Mutational analysis of a minibinder against a Colwellia GGDEF domain-containing protein

The target is a GGDEF domain-containing protein from an unclassified Colwellia, and the sequence used may represent a single domain. Its site combines a helix with neighbouring strands and loops, presenting both charged and nonpolar side chains to a helical binder of 69 residues.

Target sequence: MTEKVKIQQQLSKLATHDDLTKLPNRTLLHELIIQSSLNSQRSQRSPTILLLDVNSFKRINDTYGRNAEDEVICEIAKRLSKTLYPKDVIARINGAEFCILVELSDPKYGAIAVARKILSCFEAAYTPDKQQLMVTASIGKHDTLKVQMPLKSYYEKPRQQFLILKHKKRMSISFSNNV

Starting binder sequence: MSLEDLKVEARELIEMLRSIARKHPKFAPTARRHARRLQRLIDAGDADGLDEAIDATLDFMEEVSDEDR

Here is the predicted structure of the unmutated complex.
Amino acid sequence: MTEKVKIQQQLSKLATHDDLTKLPNRTLLHELIIQSSLNSQRSQRSPTILLLDVNSFKRINDTYGRNAEDEVICEIAKRLSKTLYPKDVIARINGAEFCILVELSDPKYGAIAVARKILSCFEAAYTPDKQQLMVTASIGKHDTLKVQMPLKSYYEKPRQQFLILKHKKRMSISFSNNV
Amino acid sequence: MSLEDLKVEARELIEMLRSIARKHPKFAPTARRHARRLQRLIDAGDADGLDEAIDATLDFMEEVSDEDR
């Protein structure tokens, strides 16, 4: 591999990946959504986007500082990567906003199943700067079956709420508060 | 969460379970058992039973989803 090719690969990584988490960035996510959509007829699997937003993230920075914020973001990325399959795409869009692209044969029950796995990453406390911190998040779903939609709309549209998962998280939070 | 909210969620899960039963012969008997349990609990108005059965159904749907993926 020549020195020129190595330099070009390093520049491509900087343009396609988040520096903090090493996850795909918004640009690479857009390319992967297009590829998943083009393959959907052959694979008989629908690309589905789940949008993950960490609740009260500004307060983490204000209370614990930037280093603690970065530790939480990196730990979220690590937990998501362990919980999801290698073929699933996890991207950091900005701040504490993540986008998960999965290919599902039945997006209705499959999206609920994957969303439940993602939310399990927030059951165990985070330990930034050796301090125990409970972090919560919200998940929305967006269908990506239409390639002609502007790519910006895939992660800027209002999230569809998962009533079943929201109900379960409310009950889980209630029990945690009582223990 | 109110009993009526639990019934709405349970009815949605029953429809998904029926779809699973149609599409997946391996999982069909289990999917039908979950659907029958949910329906009985809806009819009885048993909120605690519904909450437990919803969790069990979601666990089952994760198993089905994992095999599909």

All structures and effects on binding come from computer modelling, with none measured experimentally. Each trial makes one mutation in the incumbent, the best binder so far, and is judged against it.

Trial 1. Arg69 to Asn is predicted to diminish binding sharply. At the binder's C-terminus, arginine lies against target Tyr85 and Leu104 and forms a salt bridge with target Asp88. The mutant cannot be placed reliably, so its contacts are unknown, but a short, neutral amide cannot supply that charge pairing.

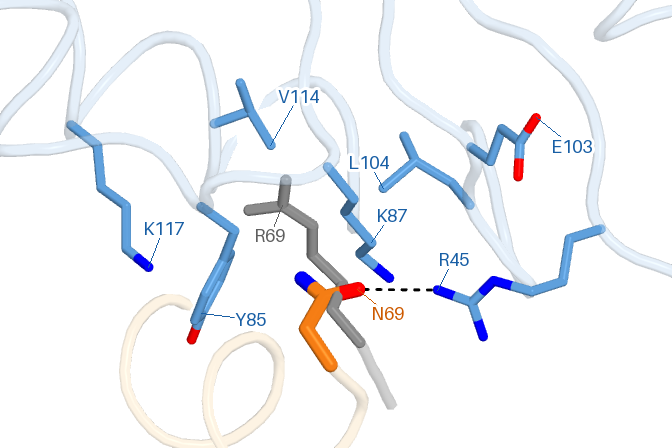
Binder Arg69 to Asn near target Tyr85, Lys87 and Leu104, with the old side chain in gray, the new one in orange and target residues in blue. Here and below, any dashes link polar atoms that lie close in one sampled model; the text counts only contacts that most of the models share.

Trial 2. Asp51 to Pro leaves predicted binding essentially unchanged. This aspartate in the binder's third helix only grazes target His167, and proline makes no consistent contact. Binder Glu9 also loses contact with target Leu163 and His167, suggesting that this edge of the interface contributes little. The mutation is not retained.

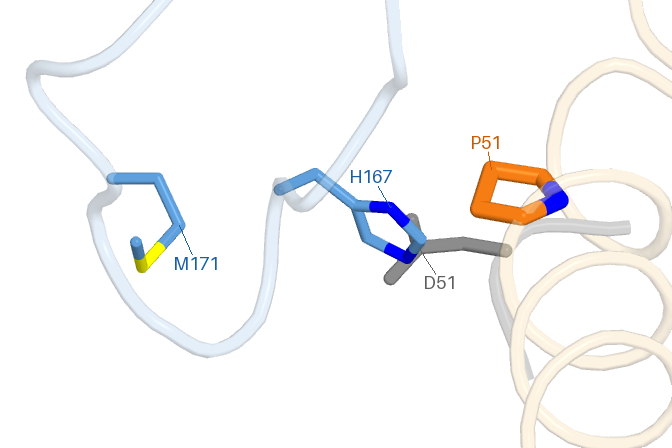
Binder Asp51 to Pro, shown with target His167 and Met171.

Trial 3. Glu62 to Lys is predicted to diminish binding greatly. The third-helix glutamate rests against target Ala113 and forms a salt bridge with target Arg116. No dependable binding geometry emerges for the mutant, plausibly because lysine replaces that attraction with repulsion between positive charges.

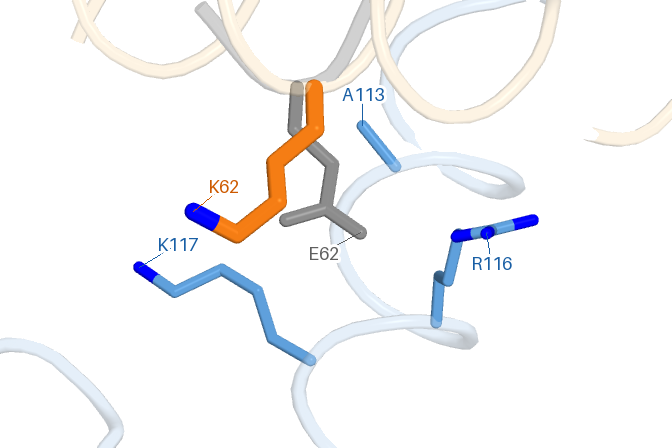
Binder Glu62 to Lys, shown with target Ala113, Arg116 and Lys117.

Trial 4. With Arg69 to Tyr, predicted binding falls steeply. The mutant's placement is too uncertain to interpret. Tyrosine offers more nonpolar surface than asparagine, but it likewise lacks the charge that pairs arginine with target Asp88.

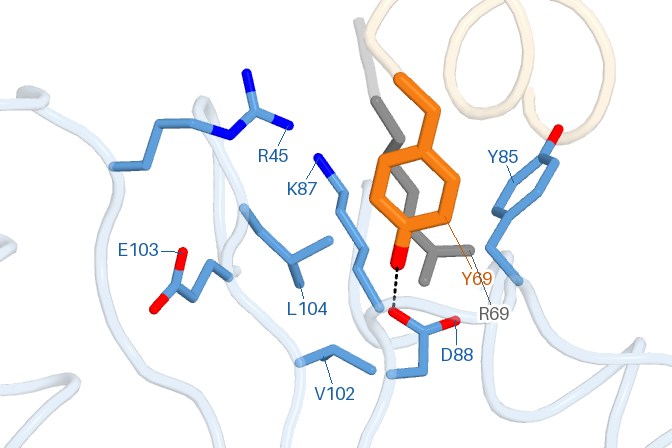
Binder Arg69 to Tyr, shown with target Tyr85, Asp88 and Leu104.

Trial 5. Glu62 to Asp is predicted to boost binding, and the mutant becomes the incumbent. Aspartate keeps the salt bridge and close contact with target Arg116 but no longer touches target Ala113, while binder Glu9 loses contact with target Leu163 and His167. These losses do not explain the gain. The shorter acid may hold the same charge pair with less conformational freedom to give up.

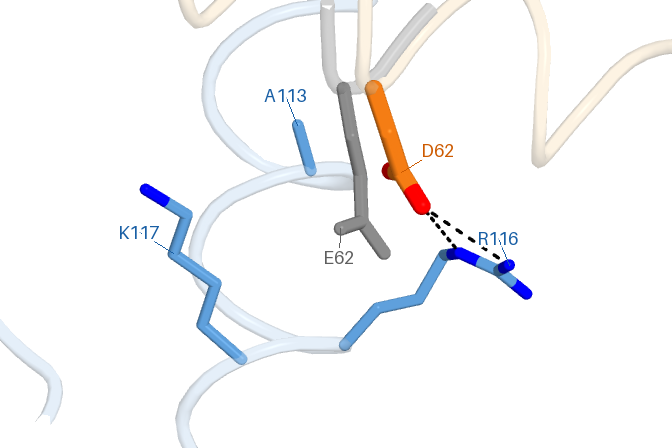
Binder Glu62 to Asp, shown with target Ala113, Arg116 and Lys117.

Trial 6. Asp68 to Glu is also predicted to boost binding and is carried forward. At this position near the end of the third helix, both acids make a backbone hydrogen bond with target Arg45 and a hydrogen bond with target Tyr109. Glutamate additionally lies against Tyr109, and binder Glu9 gains contact with target Ile164. The extra methylene probably lets the acid cover the tyrosine while preserving its polar interactions.

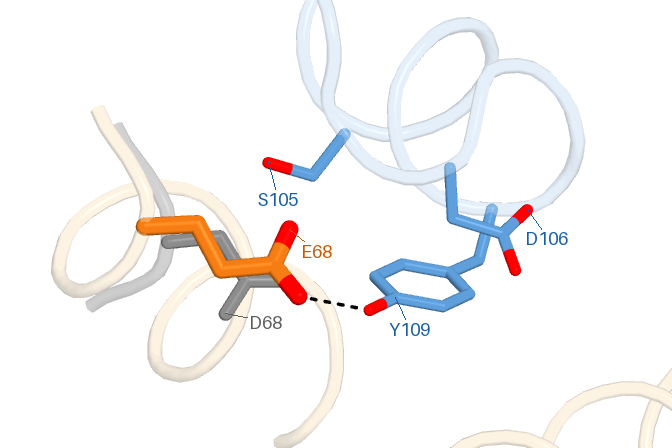
Binder Asp68 to Glu, shown with target Ser105, Asp106 and Tyr109.

Trial 7. Asp62 to Glu is predicted to diminish binding. This reversion restores contact with target Ala113 and keeps the salt bridge to target Arg116. The preference for the shorter acid therefore persists with binder Glu68 in place, and the additional contact is evidently no net advantage.

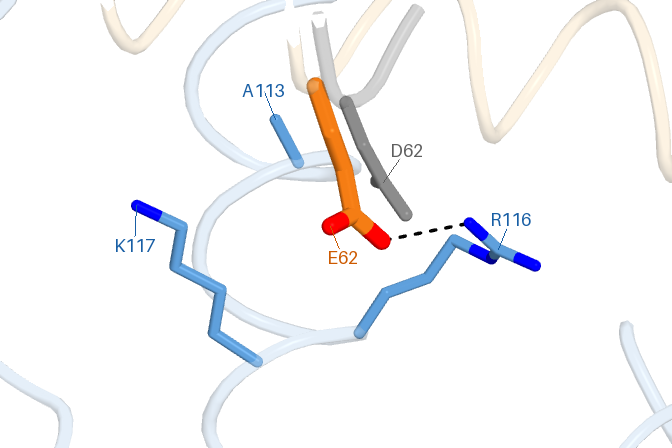
Binder Asp62 to Glu, shown with target Ala113, Arg116 and Lys117.

Trial 8. Leu58 to Gln brings a large predicted loss of binding. Leucine projects from the third helix against target Arg116 and Ile164. Glutamine trades this packing for a hydrogen bond to Arg116, and the binder shifts on the target. The position appears to need a fitted nonpolar side chain, for which a hydrogen bond is a poor substitute.

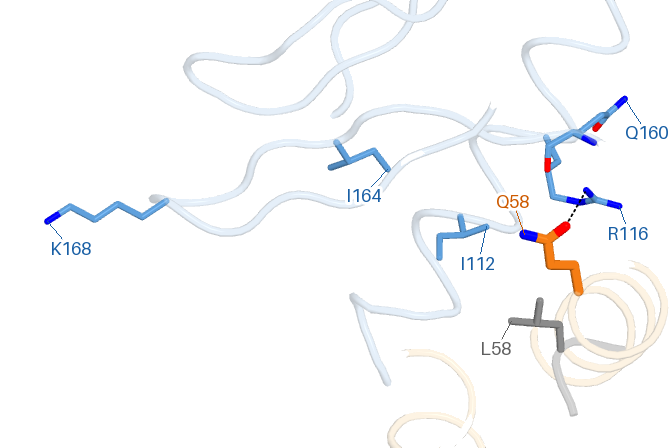
Binder Leu58 to Gln, shown with target Ile112, Arg116 and Ile164.

Trial 9. Ser19 to Arg has no appreciable effect on predicted binding. The first-helix serine only brushes target Asp106, whereas arginine forms a salt bridge with it and lies along target Lys108 and Tyr109. Binder Glu9 and Asp51 gain salt bridges to target Arg170, and binder Lys23 gains a hydrogen bond to the backbone of target Ser105. However, binder Val64 loses contact with target Tyr109, and binder Asp66 loses its hydrogen bond to target Tyr85. The gains and losses may cancel, and the incumbent keeps serine.

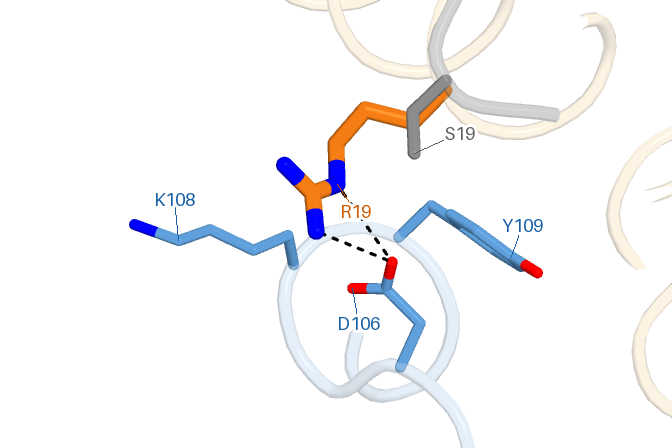
Binder Ser19 to Arg, shown with target Asp106, Lys108 and Tyr109.

Trial 10. Met61 to Phe is predicted to boost binding, giving a new incumbent. From the third helix, methionine contacts target Tyr109, while phenylalanine reaches both Tyr109 and Ile112. A broad, rigid ring probably covers this hydrophobic patch more fully, enough to outweigh the lost hydrogen bond between binder Asp66 and target Tyr85.

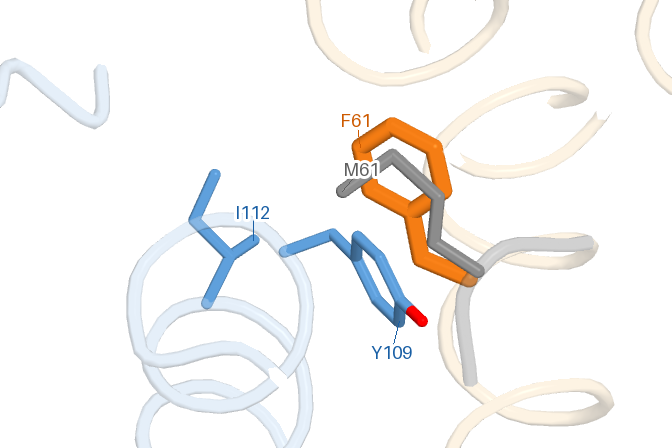
Binder Met61 to Phe, shown with target Tyr109 and Ile112.

Trial 11. Under Asp51 to Gly, predicted binding stays about level. In the current incumbent, this aspartate forms a salt bridge with target Arg170. Glycine has no persistent target contact, although binder Met1 now touches target Leu163. As with proline, the position seems tolerant, and its salt bridge appears dispensable. The incumbent is unchanged.

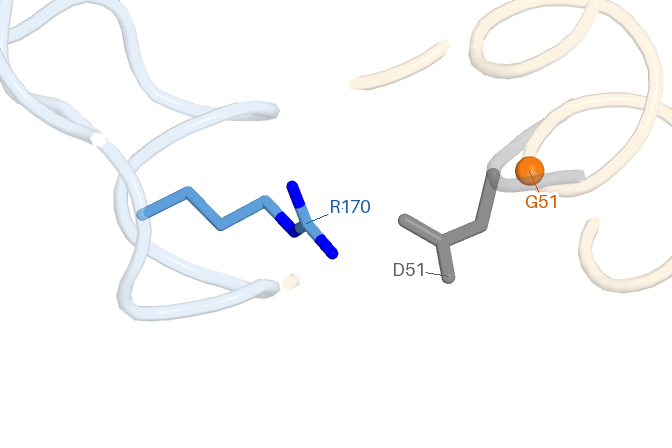
Binder Asp51 to Gly, shown with target Arg170.

Trial 12. Arg69 to Asn, retested in the current incumbent, is predicted to diminish binding, though less severely than before. Asparagine stays against target Tyr85 and both touches and hydrogen-bonds to target Lys87, while binder Asp66 regains its hydrogen bond to Tyr85. These neutral interactions apparently cannot replace the lost salt bridge with target Asp88.

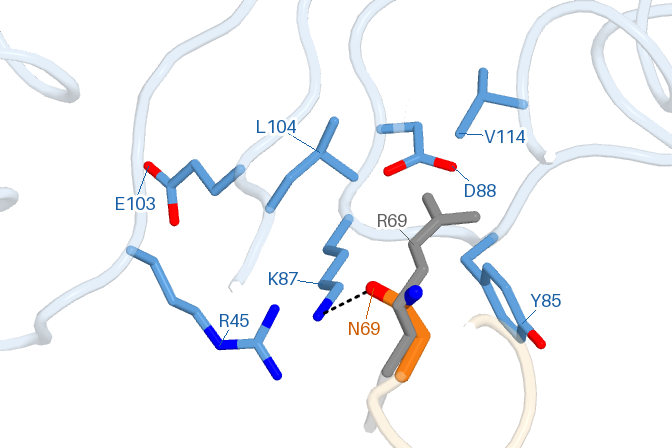
Binder Arg69 to Asn, shown with target Tyr85, Lys87 and Asp88.

Trial 13. Ser65 to Tyr is predicted to diminish binding. The third-helix serine makes only glancing contact with target Gly110 and Ala113, whereas tyrosine meets target Tyr85, Leu104, Ala113, Val114 and Lys117. The broader contact does not account for the decline. One possibility is that the ring crowds a space better suited to a small residue.

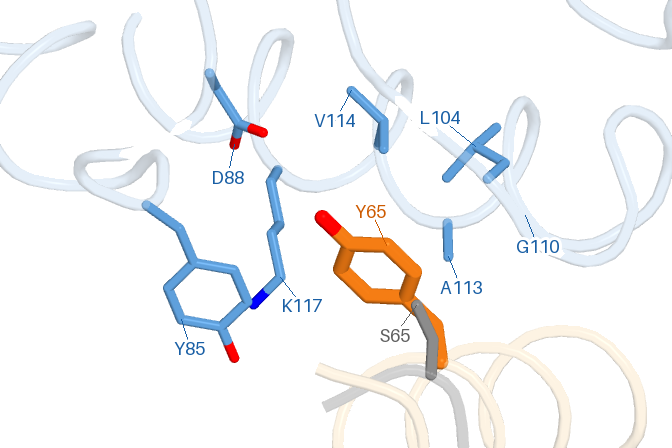
Binder Ser65 to Tyr, shown with target Tyr85, Leu104, Ala113, Val114 and Lys117.

Trial 14. A drop in predicted binding follows Ser19 to His. Histidine turns serine's marginal contact with target Asp106 into a hydrogen bond and rests on target Lys108 and Tyr109, but binder Met16 loses contact with those last two residues. Arginine reached the same surface without that loss, so the less flexible imidazole may be displacing a more useful hydrophobic neighbour.

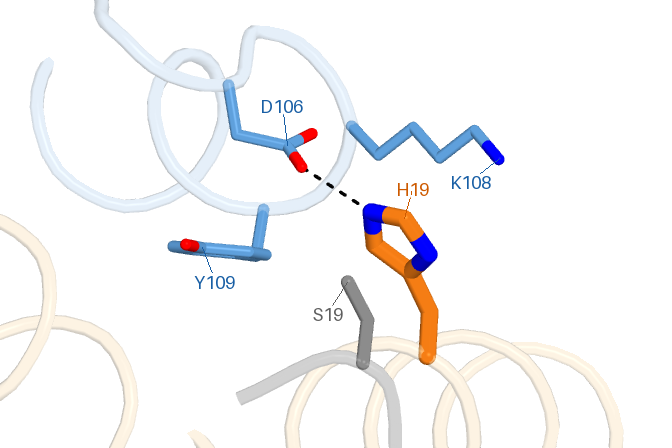
Binder Ser19 to His, shown with target Asp106, Lys108 and Tyr109.

Trial 15. Leu58 to Trp is predicted to diminish binding severely. Leucine now sits against target Arg116 and Arg170, and the mutant yields no trustworthy model of the complex. The indole is probably too bulky. Together with the glutamine result, this suggests that both size and nonpolar character matter here.

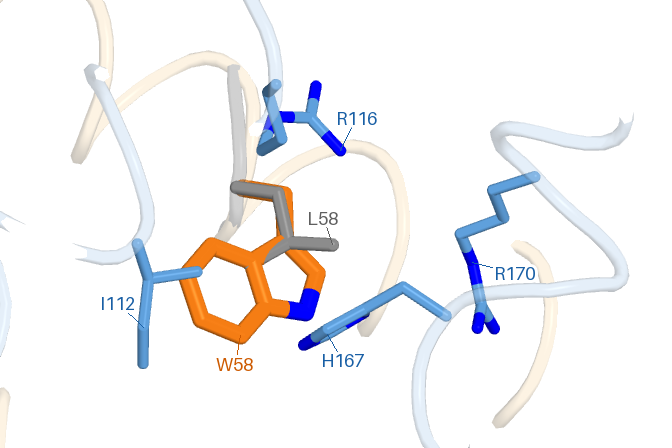
Binder Leu58 to Trp, shown with target Ile112, Arg116 and Arg170.

Trial 16. Arg69 to Tyr, also retested, is predicted to diminish binding, this time without the earlier steep fall. Tyrosine maintains contact with target Tyr85, and binder Asp66 recovers its hydrogen bond to that residue, but the salt bridge to target Asp88 disappears. Both neutral replacements fare worse in both backgrounds, which points to arginine's charge as the useful feature.

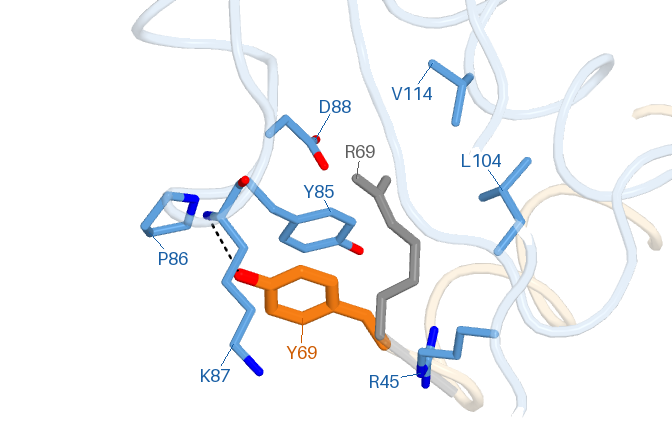
Binder Arg69 to Tyr, shown with target Tyr85, Lys87 and Asp88.

Trial 17. Glu68 to Tyr causes a major fall in predicted binding. Glutamate makes a backbone hydrogen bond with target Arg45 and both hydrogen-bonds to and lies against target Tyr109. The mutant's position on the target is unresolved. A bulky, neutral ring presumably cannot reproduce the interaction that either acid makes with Tyr109.

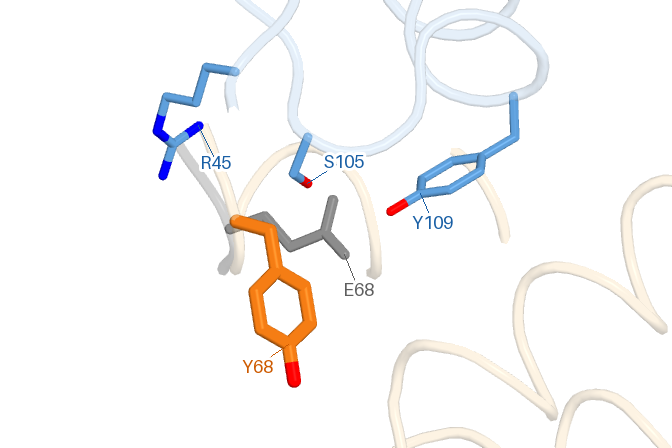
Binder Glu68 to Tyr, shown with target Arg45, Ser105 and Tyr109.

The best design overall is the incumbent from trial 10, which carries Met61 to Phe, Glu62 to Asp and Asp68 to Glu. It is predicted to bind far better than the starting design, and its interface is modelled with confidence.

Final binder sequence: MSLEDLKVEARELIEMLRSIARKHPKFAPTARRHARRLQRLIDAGDADGLDEAIDATLDFFDEVSDEER

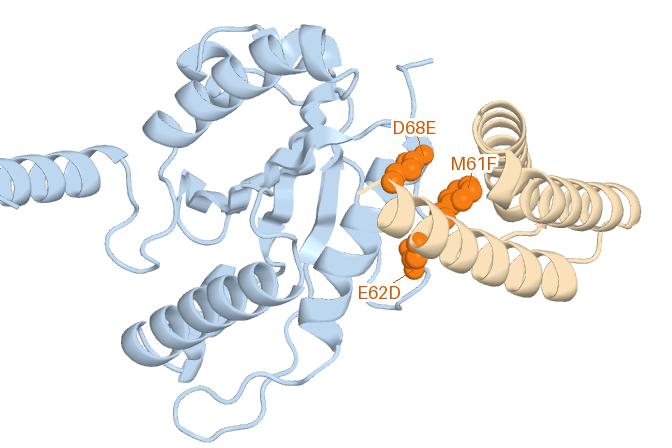
The final complex, with the target in pale blue, the binder in pale orange and side chains that differ from the start as orange spheres.

The predictions favor a binder that covers target Tyr109 and Ile112 with nonpolar side chains, particularly an aromatic ring at binder position 61. Binder Met16, Ile20 and Val64 add to the packing around Tyr109, while binder His24 and Glu68 hydrogen-bond to it. Position 58 favors a medium-sized hydrophobic residue, leucine, against target Arg116 and Arg170.

Around this patch, the predictions favor complementary charges of suitable length: a short acid at binder position 62 for target Arg116, a longer acid at 68 beside target Tyr109, and arginine at 69 for target Asp88. Salt bridges from binder Lys23, Asp59 and Asp66 to target Asp106, Arg116 and Lys117, respectively, are also modelled, but these binder positions are untested.

The changes to avoid, according to the predictions, are a positive charge at binder position 62, a polar or oversized residue at 58, tyrosine at 65 or 68, histidine at 19 and a neutral residue at 69. Position 51 tolerates substitution, and added contacts at 19 or 65 bring no predicted benefit.